# Refining a minibinder against a bacterial XRE family regulator

The starting design is a 63-residue minibinder with three helices, modelled against a bacterial XRE family transcriptional regulator.

Target: MNVQIINKNGRPEWAIIPYDEYIRLKEEAEMLQDVADFDAAKEALEQGEELIPSEVTFAILDGENPIRIWRNFRALTQQELADKAGISKPYLSQIETGKRTGTAEVLAAIADALGVTVDDVMPVEIREG

Starting design: MSKEEAVPEKKRELRRKARRGLPVTPEDVKEVIRALSEVFGEEIGYSLVQSALRLVKKLLRRR

The binder's first helix follows an acidic stretch of the target, from E27 to D34. Its second helix meets target F38, F58 and L61. The next loop and the start of the third helix run alongside target E49 to S54, and the rest of that helix reaches toward target D120 and I126.

All structures and binding effects here are computed, not measured, and may be mistaken. Each candidate is built from, and compared with, the best design so far, called the reference. Swaps always refer to the binder.

## 1. R15→W

The R15→W variant is predicted to bind the target far worse. In the first helix, R15 rests against target E30 and forms a salt bridge with D34. Tryptophan brings bulk and no charge to this acidic patch, a likely mismatch, though the candidate yields no reliable pose to confirm it.

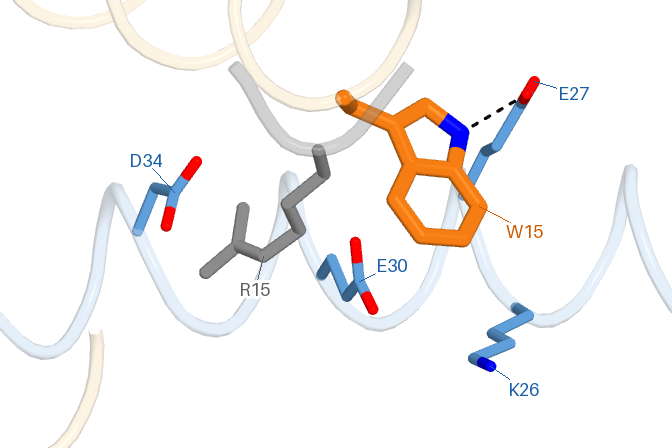
R15→W near target K26, E27, E30 and D34, with the old side chain gray, the new one orange and target residues blue. Each close-up shows one of several predicted models, with close polar atoms joined by dashes; a bond that most other predictions lack is treated as absent in the text.

## 2. R19→F and V29→I

Relative to the reference, R19→F with V29→I seems to disfavor complex formation in the model. R19 pairs with target E27 and E30, despite the like-charged K26 nearby, while V29 in the second helix touches target L61. Losing the salt bridges is a plausible cause, but the pose is uncertain and neither swap is tested alone.

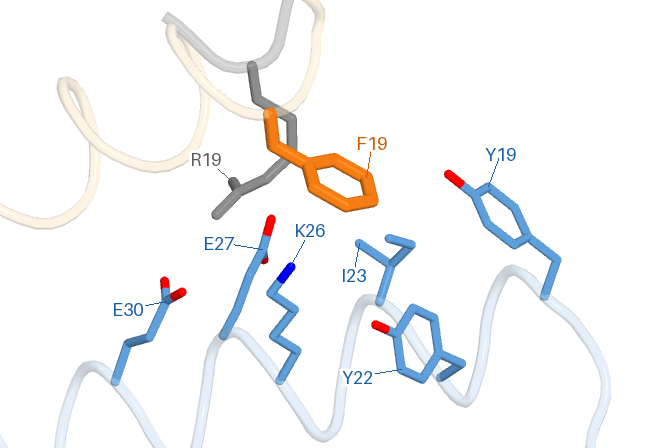
R19→F near target K26, E27 and E30.

## 3. P8→F

It seems that P8→F is highly favorable to predicted binding. The first-helix proline touches target M31 and V35; phenylalanine keeps both and also reaches D34 and F38. The larger ring probably covers this mostly hydrophobic patch more fully, and removing proline may also steady the helix. This candidate becomes the reference.

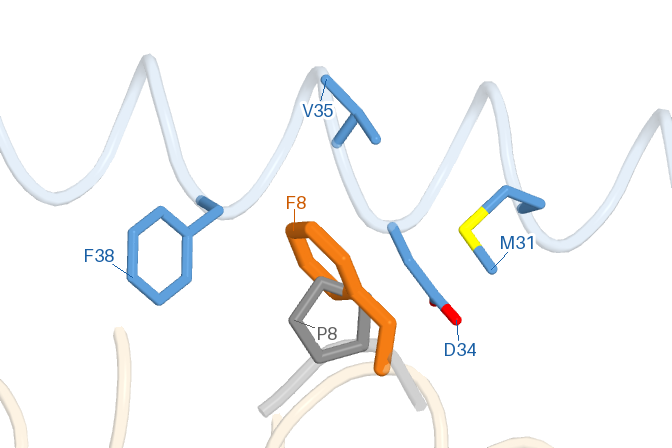
P8→F with target M31, D34, V35 and F38.

## 4. R15→K, K30→A and Y46→R

The variant combining R15→K, K30→A and Y46→R is predicted to lower affinity sharply. Position 15 stays positive, but alanine cannot reproduce K30's salt bridge to target D62. Y46, early in the third helix, normally nestles against target I52, W70 and V116 and hydrogen-bonds to D120 and the T117 backbone. With no dependable pose, the damage cannot be apportioned.

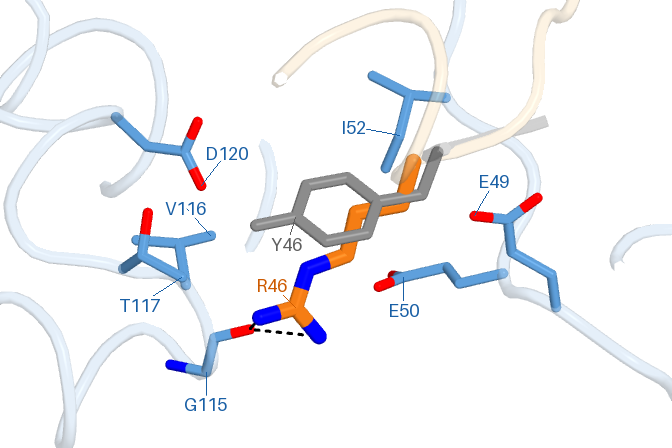
Y46→R near target I52, V116, T117 and D120.

## 5. K30→Y

The K30→Y variant is expected to bind much more weakly. In the second helix, lysine lies across target F58 and ends in a salt bridge with D62. Tyrosine keeps F58, adds L61 and hydrogen-bonds to D62, but some contacts elsewhere lapse. A neutral hydrogen bond is apparently a poor substitute for the charge pair.

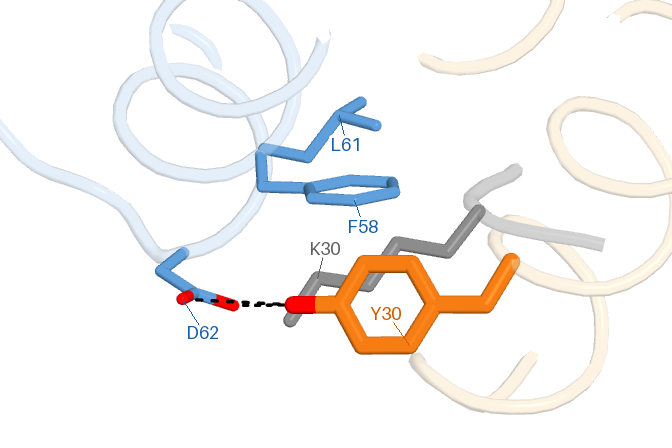
K30→Y with target F58, L61 and D62.

## 6. K30→W

As modelled, K30→W seems to strongly disfavor complex formation. Tryptophan touches target F58 and D62 without a salt bridge, and binder E43 loses target I52 and P53. Both aromatic replacements suggest that this site prefers a slender, positive side chain.

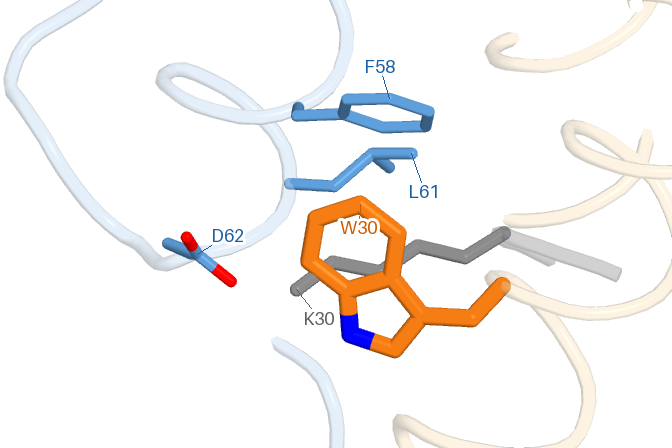
K30→W with target F58, L61 and D62.

## 7. S47→P

Placed in the reference, S47→P appears very unfavorable to computed binding. Near the start of the third helix, serine hydrogen-bonds to target E49 through both backbone and side chain. Proline has neither an amide hydrogen nor a hydroxyl and merely rests against E49, which likely explains the drop.

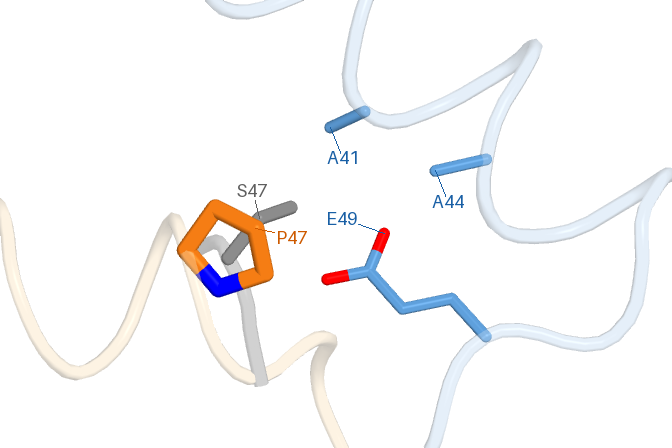
S47→P near target A41, A44 and E49.

## 8. I44→T

I44→T is predicted to lower affinity. This loop residue makes a backbone hydrogen bond with target I52, and threonine keeps it. However, neighboring binder E43 loses target I52 and P53, so the smaller, more polar side chain may alter how the loop sits.

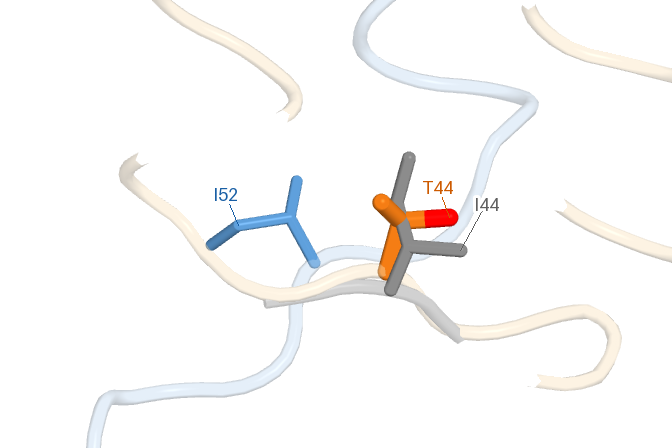
I44→T beside target I52.

## 9. V49→I and S51→V

The variant with V49→I and S51→V, both in the third helix, is predicted to bind the target less well. Position 49 keeps target I52 but loses T57, while valine at 51 puts a nonpolar group against acidic target D37. Binder Q50 also loses its hydrogen bond to target T117, and the E43 contacts with target I52 and P53 lapse. Either swap could be responsible.

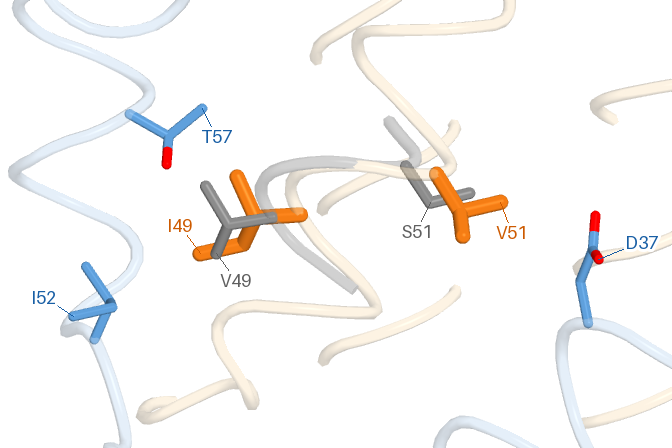
V49→I and S51→V with target D37, I52 and T57.

## 10. Y46→K and S47→A

Together, Y46→K and S47→A seem to disfavor the modelled complex heavily, and no trustworthy pose emerges. The swaps remove the ring that sits against target I52, W70 and V116, along with the hydroxyl that bonds to target E49. Adjacent anchors are probably weakened at once.

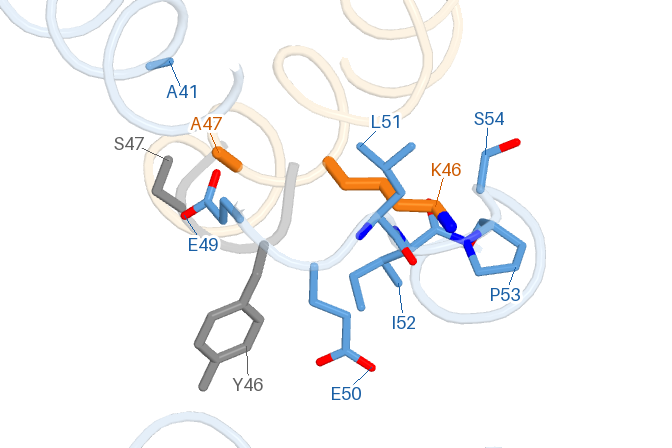
Y46→K and S47→A, laid onto the earlier design's pose, near target E49, E50 and I52.

## 11. K11→I

It seems that K11→I is unfavorable to predicted binding. In the reference, this first-helix lysine lies against target D34 and forms a salt bridge with it. Isoleucine only grazes D34, so the loss of reach and charge is a reasonable explanation.

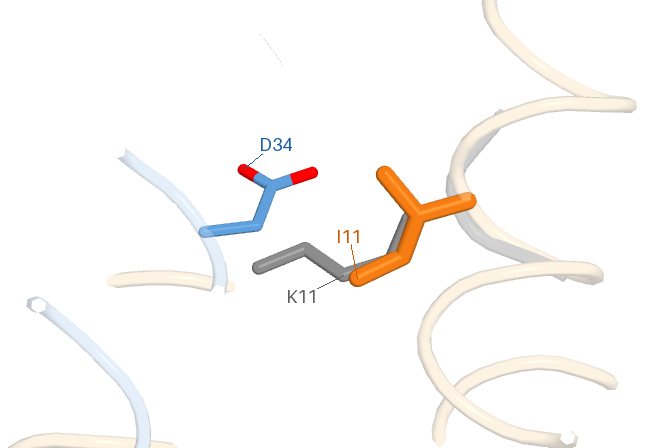
K11→I beside target D34.

## 12. I44→L, L48→Q and S51→N

The combination of I44→L, L48→Q and S51→N is predicted to enhance affinity. Position 44 keeps its backbone bond to target I52, 48 still touches target A41, and 51 still only brushes target D37. Binder K11 even loses target D34 in this model, so the contacts do not explain the gain. All three swaps enter the reference.

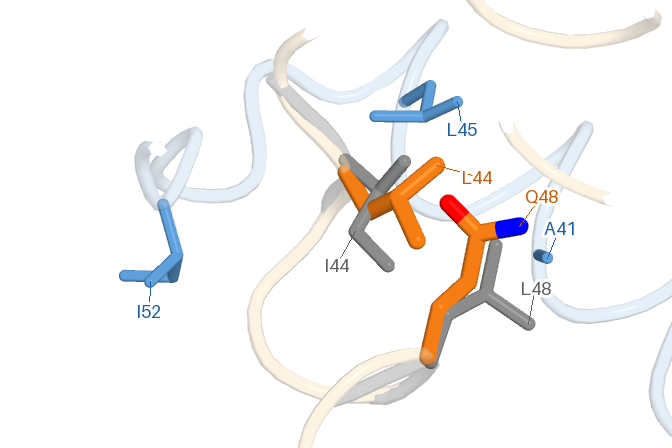
I44→L and L48→Q with target A41, L45 and I52.

## 13. L44→K, Y46→N and R63→T

The variant carrying L44→K, Y46→N and R63→T is expected to bind far worse. Lysine adds a hydrogen bond to target S54, and the terminal threonine removes a like-charge encounter with target R127. Asparagine still bonds to target D120 but gives up the tyrosine's packing against target I52, W70 and V116. That loss is a likely contributor, though it is not isolated.

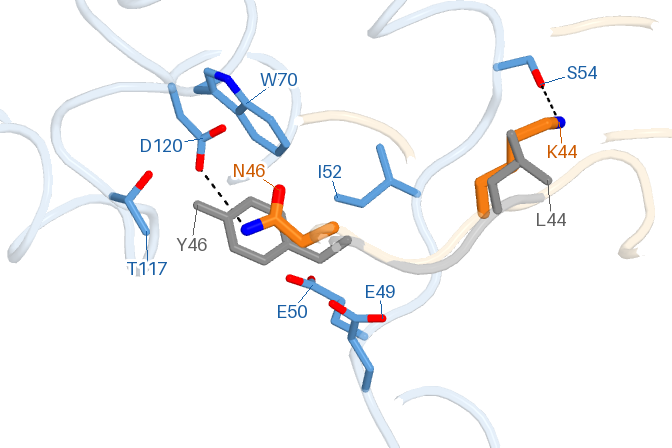
Y46→N and L44→K with target E49, I52, S54, W70 and D120.

## 14. F40→Y and K57→R

Relative to the reference, F40→Y with K57→R is predicted to disfavor binding. At the end of the second helix, tyrosine keeps target F38 and L45 but loses K42. In the third, arginine keeps a hydrogen bond to the target D119 backbone, but loses the salt bridge to D119, the bond to the M122 backbone and the contact with V124. Even conservative swaps can apparently upset a close fit.

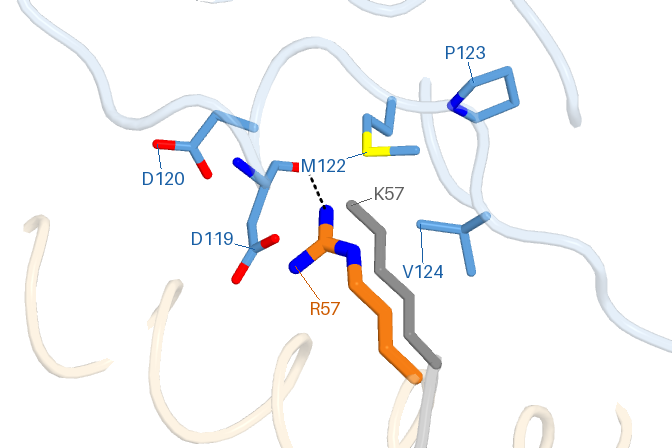
K57→R near target D119, M122 and V124.

## 15. S37→Q and A52→I

S37→Q and A52→I together appear favorable to computed binding. Neither original residue touches the target consistently; glutamine in the second helix now skims target S54, while isoleucine in the third makes no lasting contact. Binder F40 gains target A41 and binder E43 gains target P53, although binder E4 loses its salt bridge to target K42. The benefit may be indirect, through how the helices settle. Both swaps join the reference.

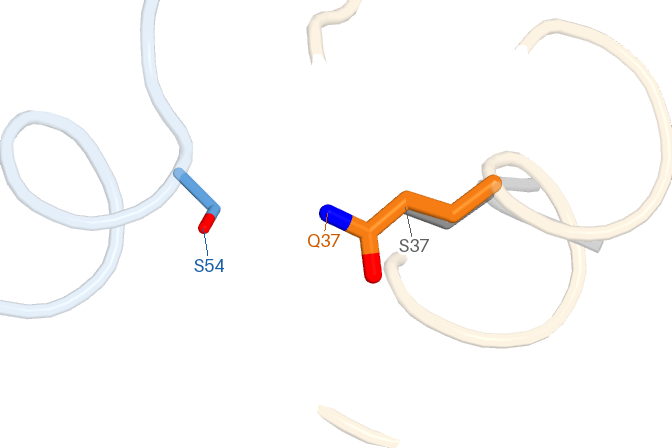
S37→Q beside target S54.

## 16. E4→M, R16→I and Y46→R

The set E4→M, R16→I and Y46→R is predicted to lower affinity. Methionine keeps target F38, but isoleucine forfeits the salt bridge to target E27, and binder R19 loses its own to target E30. Arginine at 46 pairs with target D120 while losing W70 and the T117 backbone bond. The new charge pair apparently does not cover the combined losses.

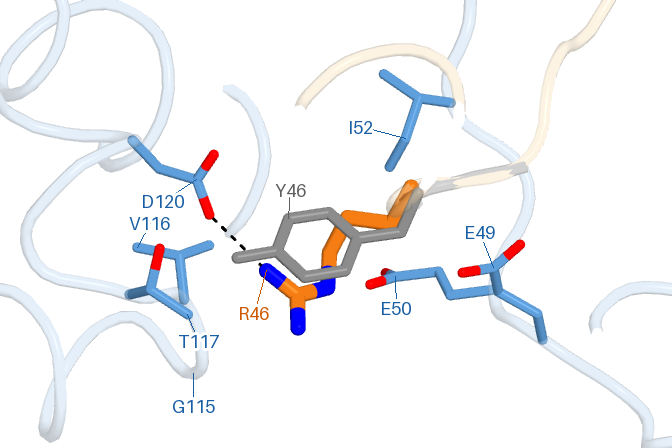
Y46→R with target E49, I52, V116, T117 and D120.

## 17. V24→I

The V24→I variant is expected to bind about as well as the reference. Either side chain, in the loop after the first helix, only grazes target I126 and R127, so an extra carbon likely matters little. The swap is not kept.

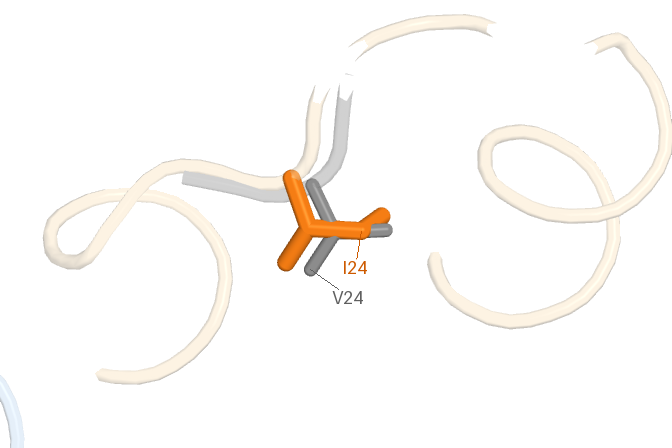
V24→I, with no target residue close enough to be drawn.

## 18. K11→M and L44→R

As modelled, K11→M with L44→R seems to strongly disfavor complex formation. Methionine touches target D34 but cannot form the salt bridge that K11 makes in the current reference. Arginine adds a hydrogen bond to target S54, yet nearby binder V39, F40 and E43 each lose some packing. Both the missing charge at 11 and a shifted loop could contribute.

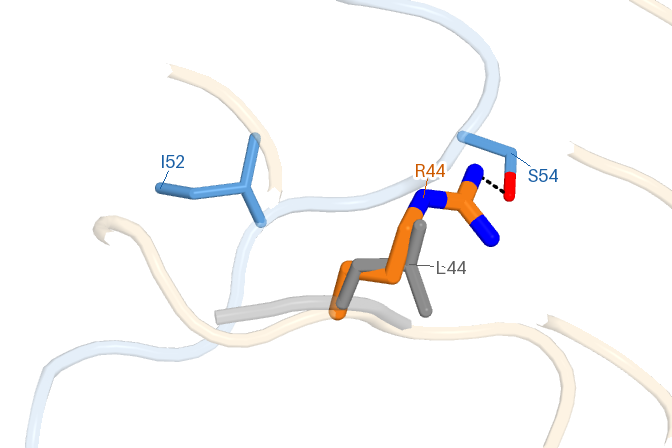
L44→R with target I52 and S54.

## 19. I33→V and L53→I

It seems that I33→V and L53→I together are inconsequential for predicted binding. Position 33 still meets target F58, and 53 keeps target I60 while losing L61. This hydrophobic area between the second and third helices apparently tolerates modest reshaping. The reference is unchanged.

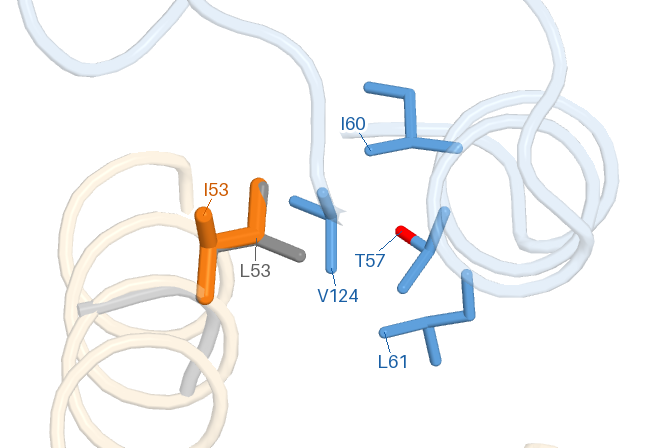
L53→I near target T57, I60, L61 and V124.

## What the target wants

The best design is candidate 15, which carries P8→F, S37→Q, I44→L, L48→Q, S51→N and A52→I. It has a confidently modelled interface and is predicted to bind far better than the start.

Final design: MSKEEAVFEKKRELRRKARRGLPVTPEDVKEVIRALQEVFGEELGYSQVQNILRLVKKLLRRR

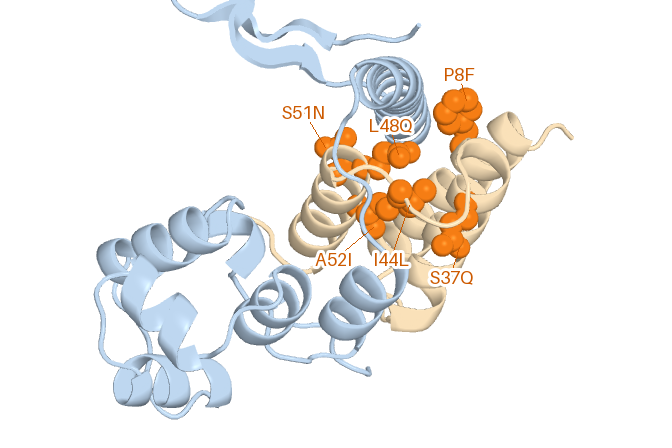
The final complex, with the target pale blue, the binder pale orange and the side chains that differ from the start as orange spheres.

The predictions favor an aromatic ring at binder position 8, covering target M31, V35 and F38; this is the only gain traced to a single swap. They also favor positive side chains at 11, 15, 16 and 19 facing target E27, E30 and D34, with direct evidence for 11 and 15. Position 30 does best with lysine, spanning target F58 to reach D62.

In the central loop and third helix, the models favor leucine or isoleucine at 44, whose backbone pairs with target I52, and serine at 47 for its bonds to target E49. Tyrosine at 46 combines packing with hydrogen bonds, and every candidate replacing it fares worse, though always alongside other swaps. Binder F40 and K57 look worth keeping on similarly shared evidence, while 24, 33 and 53 accept small aliphatic changes.

The predictions argue against trading salt bridges for hydrophobic bulk, placing proline at 47, or putting polar or charged side chains at 44. An added contact is no guarantee of better predicted binding when established ones are lost along the way.